Scientist: The target is a polymerase nucleotidyl transferase domain-containing protein, or one domain of it.

Target sequence: MIDLPQEQLETVRRILSGHVHGAEIRVFGSRVQGNAKPWSDLDLVIIGNKKLELGALGDLREAFEESDLPIRIDVLDWHSISSEFRKVIQARFELL

Starting antibody Fv: VH: EVQLVQSGAEVKKPGASVKVSCKASGYTFTLSNIHWVRQAPGQGLEWIGYIDPEDGDTTYARKFQGRVTMTADTSTSTVYMELSSLRSEDTAVYYCARQRRRYSGPLRYWGQGTLVTVSS VL: DVQVTQSPSSLSASVGDRVTITCRSSQSLQNYYGEKYLSWYLHKPGKAPQLLIYEGSYWASGVPDRFSGSGSGTDFTLTISSLQPEDFATYYCQQGLNDILTFGQGTKVEIK

Computed backbone of the complex, before any changes:
């Protein structure tokens, strides 16, 4: 279970659907570990067939930044992170 | 549609104070910090500090501690920066700039700048 | 306090030239997760600074792709692949570690 109010999660899903197609999206970090605070970031990783173009990821990051979400949304590309970090995410995550 | 509109140019004598306003529109005022940055003639950009308008918390650069005060009025979506004990070296263009709170670094939207001239 | 130093302080270039500006930090601007607390701005006299690049390499909205940012840790680079007439300006890097901002001293790009 992702520890985020439903209205905020719906906003996150809406923004993602406008920018990312055909990819698995995982939530990791404190919001799935049971230790999130009200101000904690929401940590996302996008797992597509290939690395997202830098402009596309930048547009997505900007869309989250300019939304009315009261918390930061951290977005990573699976194809741009280390294998060690992938193992950390795989140990505990929720599908978005 | 995000806009930051600053008050007009000021001419001050040494020892006086100046208060510059920055009126925000086009976003939820309390979700972003407002930073102040100045540029003196022939100099680079210099960070002064920021205010979080949600709770009024401020952080000031060491150089300006004790001379600068920032306040926010949420009813008018306006931030103020007051600089006291003015010196000729304080002659500069002063900018306000918006940083989305909890995002690191980028000042995406800037005011038009306010020229403050300090002269004898 | 984190300090950043730009190089060069100024340069002369022609339209169409490739321009490279570097920014070096006194400490790493990259956190454990790979986030980079480094932004680049363009500034012309009489105008407000304009954000070009954030988090080391992402384009701000509306920024042409001839601008690119790269680097990690303490060393960052802004590259203009083919200089245009509107690109003659002063460029600043800015670190934002712990919400305390520091600007580099600036790099003035002048027409040759």
């Amino acid at each position: 279970m992702i520890d985020l109010p439903q209205e905020q999660l719906e906003t996150v899903r809406r923004i993602l659907s406008g920018h990312v197609h055909g990819a698995e999206i995982r939530v990791f970090g404190s919001r799935v570990q049971g230790n999130a605070k009200p101000w904690s970031d929401l940590d996302l990783v996008i797992i597509g067939n290939k690395k997202l173009e830098l402009g596309a990821l930048g547009d997505l990051r900007e869309a989250f930044e300019e939304s009315d979400l009261p918390i930061r949304i951290d977005v990573l590309d699976w194809h741009s992170i280390s294998s060690e970090f992938r193992k950390v995410i795989q140990a505990r995550f929720e599908l978005l | 549609e995000v806009q930051l509109v600053q008050s007009g140019a000021e001419v001050k004598k040494p020892g006086a104070s100046v208060k510059v306003s920055c009126k925000a529109s086009g976003y939820t005022f309390t979700l972003s910090n407002i930073h102040w940055v100045r540029q003196a003639p022939g100099q680079g950009l210099e960070w002064i500090g920021y205010i979080d308008p949600e709770d009024g918390d401020t952080t000031y650069a060491r150089k300006f501690q004790g001379r600068v005060t920032m306040t926010a009025d949420t009813s008018t979506s306006t931030v103020y920066m007051e600089l006291s004990s003015l010196r000729s070296e304080d002659t500069a263009v002063y900018y306000c700039a918006r940083q989305r709170r909890r995002y690191s670094g980028p000042l995406r939207y800037w005011g038009q700048g306010t020229l403050v001239t300090v002269s004898s | 306090d984190v300090q950043v130093t730009q190089s060069p302080s100024s340069l002369s270039a022609s339209v169409g030239d490739r321009v490279t500006i570097t920014c070096r930090s006194s400490q790493s601007l990259q956190n454990y997760y790979g986030e980079k607390y480094l932004s680049w701005y363009l500034h012309k006299p009489g105008k407000a600074p304009q954000l070009l690049i954030y988090e080391g390499s992402y384009w701000a909205s509306g920024v042409p792709d001839r601008f690119s940012g790269s680097g990690s840790g303490t060393d960052f680079t802004l590259t203009i692949s083919s200089l245009q007439p509107e690109d003659f300006a002063t460029y600043y890097c800015q670190q934002g570690l712990n919400d305390i901002l520091t600007f580099g001293q600036g790099t003035k790009v002048e027409i040759k």

What is the site like?

Colleague: It combines acidic patches (Glu62, Glu65 and Glu66; Asp41, Asp43 and Asp74) with basic Arg61 and Arg72 and nonpolar surface around Leu54 and Leu57. Numbering is sequential along each chain; binder residues carry VH or VL, and the rest are the target's. Every structure and effect on binding here is computed, not measured.

Scientist: VH Arg98 forms a salt bridge with Glu66. Is VH Arg98→Trp a stronger binder than the start?

Colleague: No, it is predicted to be far weaker, with no reliable placement on the target. The charge pair probably matters, though added bulk may also hurt. The start remains the working design.

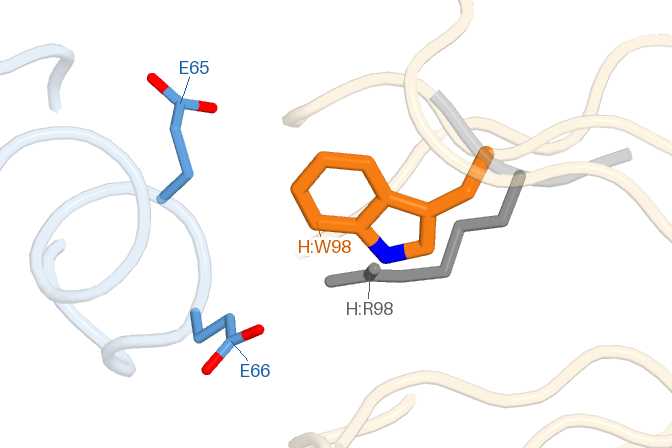
VH Arg98→Trp near Glu65 and Glu66, with the old side chain gray, the new one orange and target residues blue. The close-ups each come from a single predicted structure, whose polar contacts are dashed; the description keeps to bonds found in a majority of the models.

Scientist: VL Tyr33 rests against Phe85. Is VL Tyr33→Lys stronger or weaker?

Colleague: Stronger in the prediction, and it becomes the working design. Lysine bridges to Asp43 and Asp74, which apparently outweighs the aromatic contact.

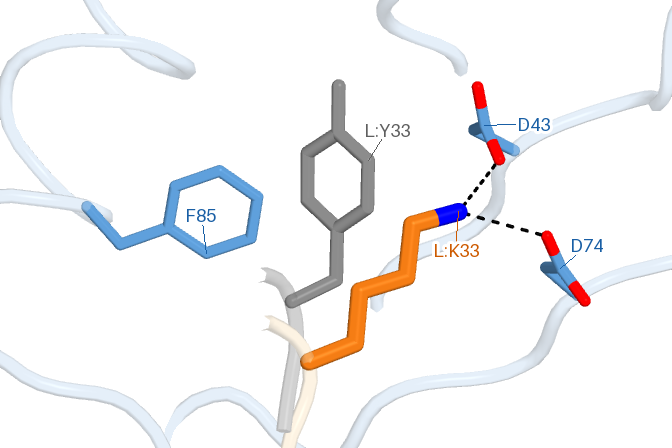
VL Tyr33→Lys with Asp43, Asp74 and Phe85.

Scientist: VH Arg102 contacts Trp39 and, through its backbone, Arg72. VL Tyr58 covers Leu54, Leu57, Gly58 and Arg61, hydrogen-bonding to that arginine. What's the likely effect of VH Arg102→Asn/VL Tyr58→Trp?

Colleague: Likely a loss in binding. The Trp39 and Gly58 contacts disappear, although VL Glu55 gains a salt bridge to Arg72. Either substitution could be responsible.

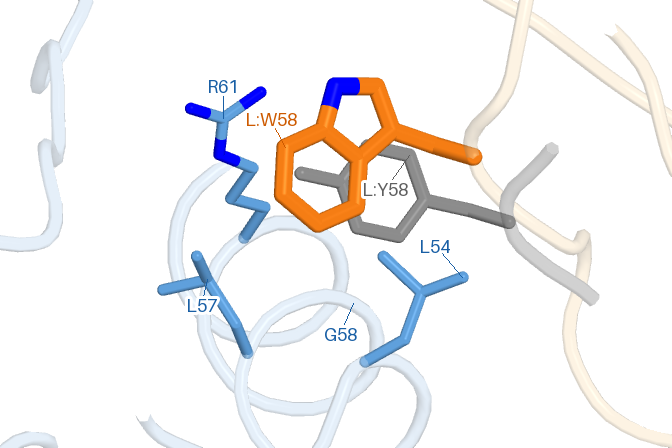
VL Tyr58→Trp with Leu54, Leu57, Gly58 and Arg61.

Scientist: VH Pro106 grazes Glu65, while VL Glu35 pairs with Arg72 but lies near Asp74. Tell me if VH Pro106→His/VL Glu35→Tyr compromises binding.

Colleague: It doesn't; predicted binding strengthens, and both are kept. Histidine packs against Glu65 and hydrogen-bonds to it. Tyrosine lies against Arg72 and hydrogen-bonds to Asp74, plausibly relieving repulsion between acids. Their contributions can't be separated.

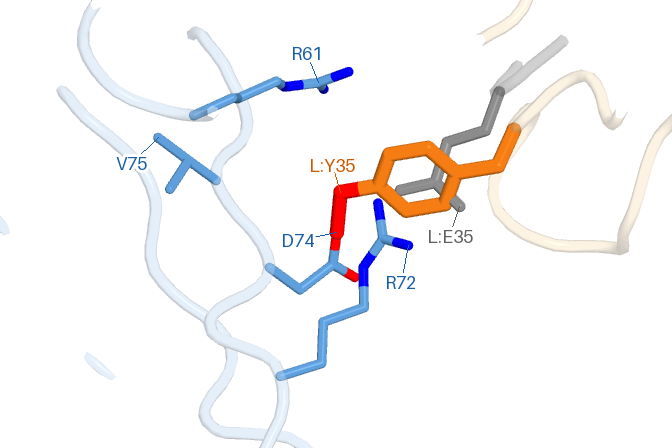
VL Glu35→Tyr with Arg61, Arg72, Asp74 and Val75.

Scientist: VL Tyr58→Lys replaces the ring over Leu54, Leu57 and Arg61. Should this mutant bind worse than the working design?

Colleague: Yes, it is expected to bind far worse, and no convincing complex emerges. A positive charge probably suits neither the leucines nor the arginine.

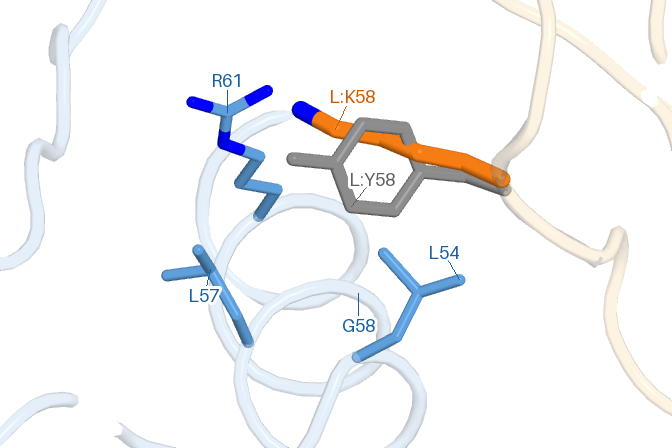
VL Tyr58→Lys, laid onto the earlier design's pose, with Leu54, Leu57 and Arg61.

Scientist: VH Tyr109 leans on Glu66, and VL Ser61 hardly reaches Glu62. Is VH Tyr109→Glu/VL Ser61→Thr a stronger binder?

Colleague: No, weaker as modelled. Threonine hydrogen-bonds to Glu62, but glutamate finds no lasting partner, perhaps repelled by Glu66. The binder shifts, engaging VH Arg101 while losing the VH Arg98 salt bridge and the contacts of VH Thr28 and VH Leu31 with Asp68.

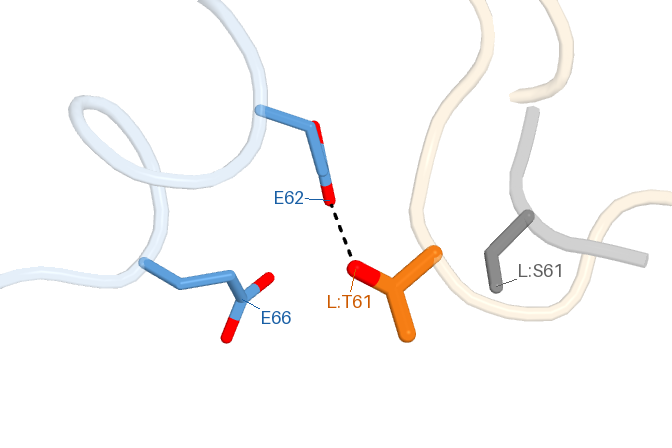
VL Ser61→Thr with Glu62 and Glu66.

Scientist: VH Arg102 now touches Trp39 and pairs with Asp41, while VL Tyr58 still covers the leucines. Which describes VH Arg102→Trp/VL Tyr58→Glu, stronger or weaker?

Colleague: Weaker, by prediction. Tryptophan contacts Trp39 and the Pro70 backbone. Glutamate pairs with Arg61, but VL Glu55 loses that partner. Uncovering the leucines may contribute, though neither substitution is isolated.

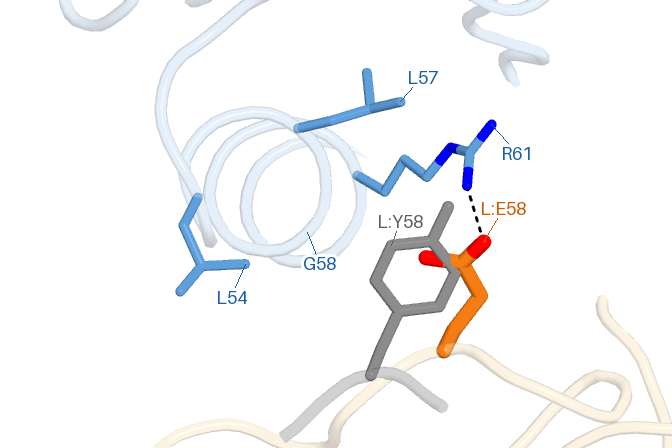
VL Tyr58→Glu with Leu54, Leu57 and Arg61.

Scientist: VL Tyr58→Phe/VL Ser61→Asn removes the hydroxyl bonded to Arg61 and enlarges the residue brushing Glu62. What's the likely effect?

Colleague: A large predicted loss. Phenylalanine keeps the packing, and asparagine meets Glu62 and Glu66. VH Arg101 gains bonds to the target backbone, but the Asp68 contacts and the VH Arg98 salt bridge vanish again. Both mutants that enlarge VL Ser61 share this pattern, suggesting that it should stay small.

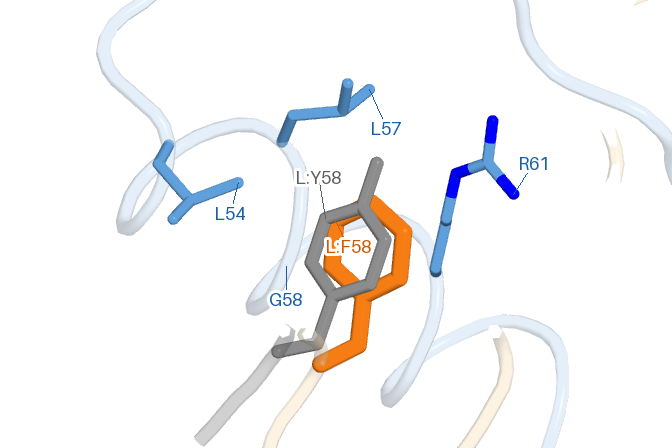
VL Tyr58→Phe with Leu54, Leu57, Gly58 and Arg61.

Scientist: VH Arg102→Gly removes the side chain touching Trp39 and Asp41. Does that compromise binding?

Colleague: No, computed binding is about the same, so the working design stands. Glycine's backbone bonds to Arg72, and VH Tyr109 gains a hydrogen bond to Glu66. This arginine seems dispensable.

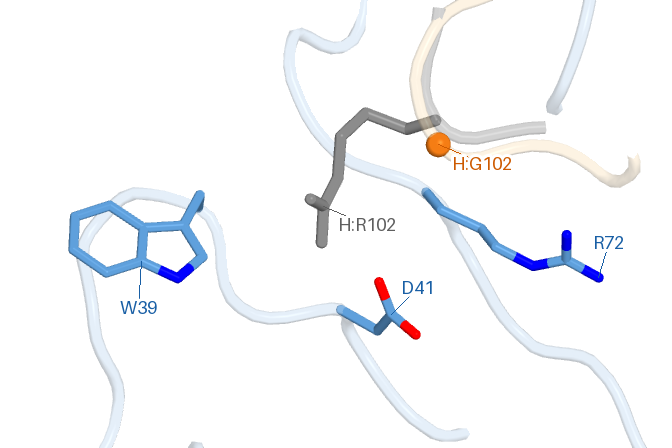
VH Arg102→Gly with Trp39, Asp41 and Arg72.

Scientist: Should VH Arg102→Tyr, at that same spot by Trp39 and Asp41, bind worse?

Colleague: No, it is predicted to bind better, and it is carried forward. The ring packs against Trp39 and Ile71, suggesting that nonpolar contact is worth more here than a salt bridge.

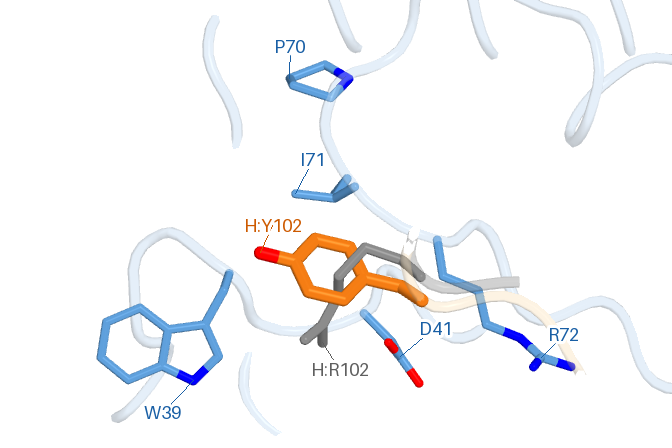
VH Arg102→Tyr with Trp39, Asp41 and Ile71.

Scientist: VH Arg100 hydrogen-bonds to the backbone of Glu65, Ser67 and Leu69, and VH Arg108 pairs with Glu62, Glu65 and Glu66. Is VH Arg100→Tyr/VH Arg108→His stronger?

Colleague: No, far weaker in the prediction, without a dependable binding arrangement. Removing positive charges facing an acidic helix is the likely cause.

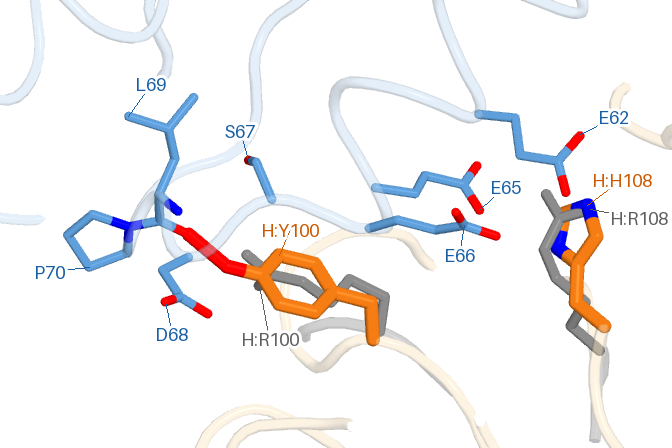
VH Arg100→Tyr/VH Arg108→His with Glu62, Glu65, Glu66, Ser67 and Leu69.

Scientist: And VH Arg108→Tyr alone, facing those glutamates: stronger or weaker?

Colleague: Far weaker as computed, again with no trustworthy placement. This substitution suffices for the loss, presumably because a neutral ring cannot balance the clustered acids.

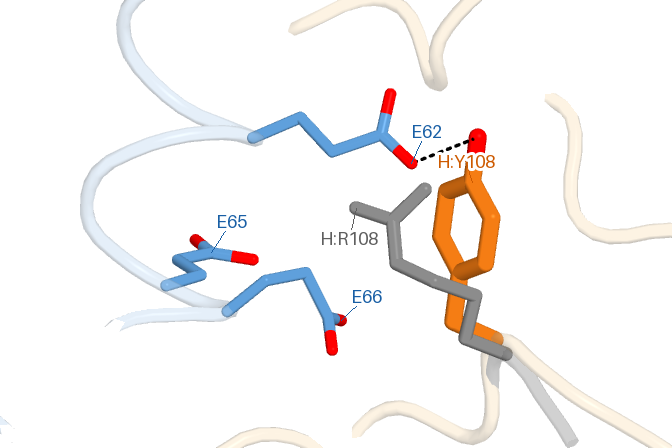
VH Arg108→Tyr with Glu62, Glu65 and Glu66.

Scientist: VH Arg100→Lys/VL Tyr58→Phe changes the donor to the backbone around Ser67 and drops the hydroxyl bonded to Arg61. What's the likely effect?

Colleague: A predicted gain, and both join the working design. Lysine keeps the backbone bonds and Glu65 packing, while phenylalanine retains the ring's packing. These contacts don't explain the improvement. It does point toward VL Ser61→Asn as the trouble in the earlier phenylalanine mutant.

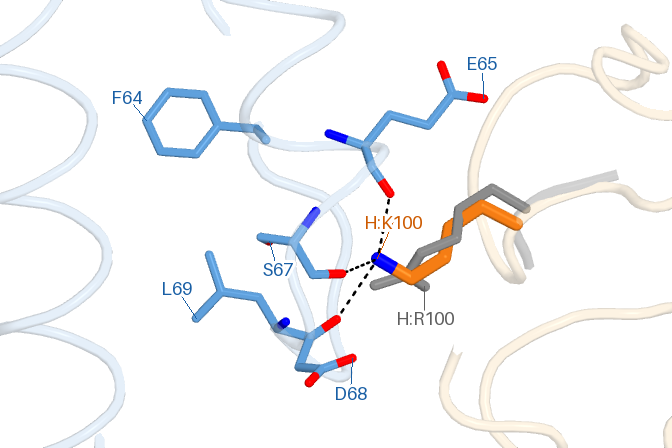
VH Arg100→Lys with Glu65, Ser67 and Leu69.

Scientist: VH Lys100 holds that backbone, and VH Arg108 the glutamates. Tell me if VH Lys100→His/VH Arg108→Ser compromises binding.

Colleague: Yes, modelled binding suffers severely, and the complex is too uncertain to read. Both replacements are shorter and largely neutral, so they probably lack the necessary reach and charge.

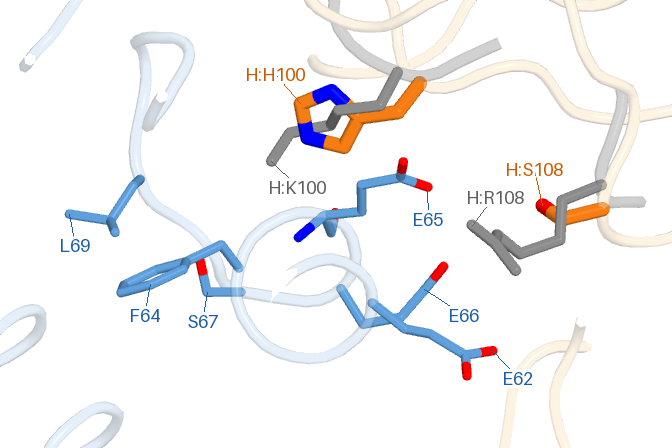
VH Lys100→His/VH Arg108→Ser with Glu62, Glu65, Glu66, Ser67 and Leu69.

Scientist: VH Ser104 skims Arg72. VL Tyr35 lies against Arg61, Arg72, Asp74 and Leu76, hydrogen-bonding to Asp74 and the Val75 backbone. Should VH Ser104→Phe/VL Tyr35→Ile bind worse?

Colleague: No, about the same is expected, and neither is kept. Phenylalanine packs against Arg72, while isoleucine only brushes Asp74. A gain may offset a loss, but that is uncertain.

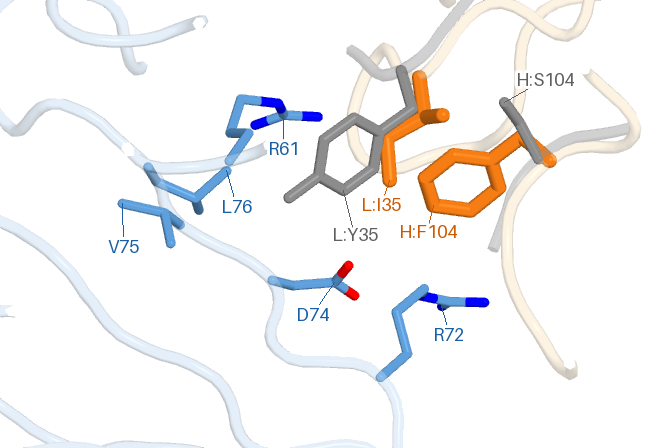
VL Tyr35→Ile/VH Ser104→Phe with Arg72, Asp74 and Leu76.

Scientist: VL Tyr35→Val/VL Phe58→Ser removes the rings beside Asp74 and Leu54. Is this mutant stronger?

Colleague: No, it is predicted to be weaker. Valine scarcely reaches Arg72, and serine makes no persistent contact. Elsewhere, VH Tyr102 leaves Ile71, and hydrogen bonds to Glu66 and Gly58 disappear. Together, the small side chains probably leave too much surface uncovered.

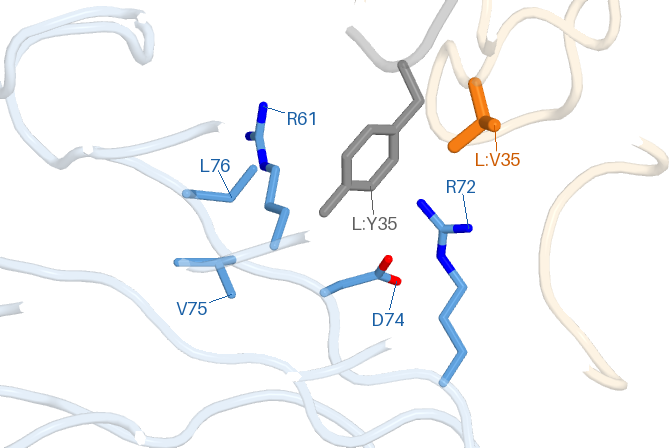
VL Tyr35→Val with Arg72, Asp74 and Leu76.

Scientist: VL Lys33 now bridges Asp41, Asp43 and Asp74, and VL Ser57 grazes Leu54. Is VL Lys33→Arg/VL Ser57→Leu stronger or weaker?

Colleague: Neither; computed binding is equivalent, so the working design stays. Leucine adds packing against Leu54. Arginine holds Asp43 and Asp74 but misses Asp41, and VL Tyr35 loses its Val75 bond, so the changes may cancel.

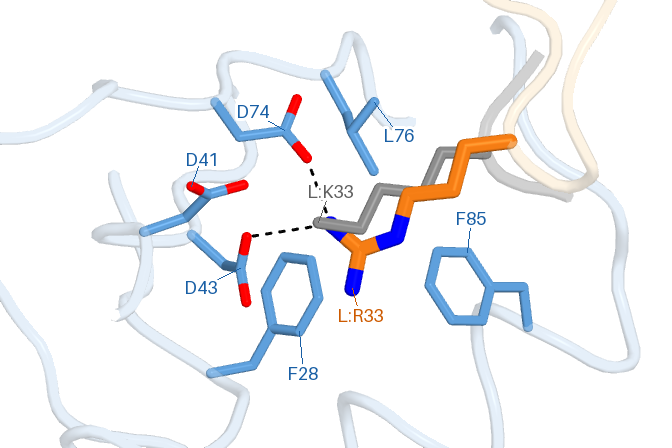
VL Lys33→Arg with Asp41, Asp43 and Asp74.

Scientist: VL Tyr35→Phe removes the hydroxyl bonding to Asp74 and Val75. What's the likely effect?

Colleague: No real change is predicted, and it isn't adopted. The ring still meets Arg61, Asp74 and Leu76, suggesting that those hydrogen bonds add little.

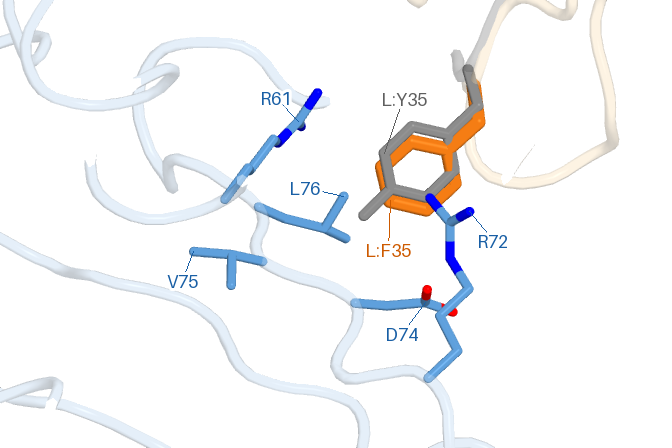
VL Tyr35→Phe with Arg61, Asp74, Val75 and Leu76.

Scientist: Which design ranks best overall?

Colleague: The one carrying VH Arg100→Lys/VH Arg102→Tyr/VH Pro106→His and VL Tyr33→Lys/VL Glu35→Tyr/VL Tyr58→Phe. It is predicted to bind far better than the start, with a confidently modelled interface.

Its sequence: VH: EVQLVQSGAEVKKPGASVKVSCKASGYTFTLSNIHWVRQAPGQGLEWIGYIDPEDGDTTYARKFQGRVTMTADTSTSTVYMELSSLRSEDTAVYYCARQKRYYSGHLRYWGQGTLVTVSS VL: DVQVTQSPSSLSASVGDRVTITCRSSQSLQNYKGYKYLSWYLHKPGKAPQLLIYEGSFWASGVPDRFSGSGSGTDFTLTISSLQPEDFATYYCQQGLNDILTFGQGTKVEIK

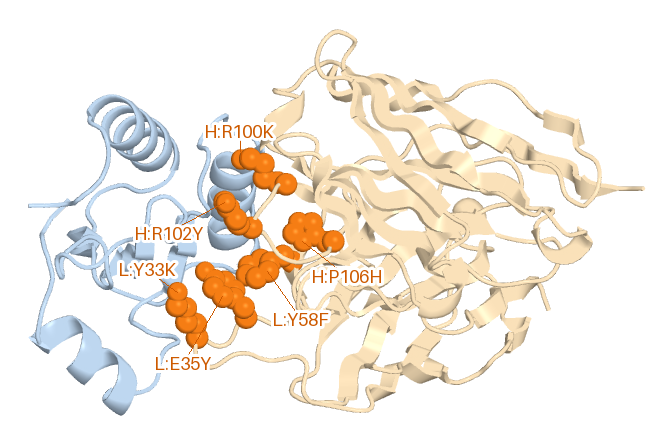
The whole final complex, with the target pale blue, the binder pale orange and side chains that differ from the start as orange spheres.

Scientist: So what does this target want from a binder?

Colleague: The predictions favor positive charge against its acids: arginine at VH 98 and VH 108 for the helical glutamates, and lysine, or perhaps arginine, at VL 33 for the aspartates. They also favor a long, positive hydrogen-bond donor at VH 100, with VH His106 and VH Tyr103 alongside on Glu65.

Aromatic rings suit the remaining patches: tyrosine at VH 102 against Trp39 and Ile71, tyrosine or phenylalanine at VL 35 beside Asp74 and Leu76, and phenylalanine at VL 58 over the leucines, flanked by VL Trp59.

They argue against replacing VH Arg98 or VH Arg108 with neutral rings, or putting charge at VL 58. Less certainly, since the evidence comes from paired substitutions, they disfavor an acid at VH 109, enlarging VL Ser61, and removing the rings at VL 35 and VL 58 together.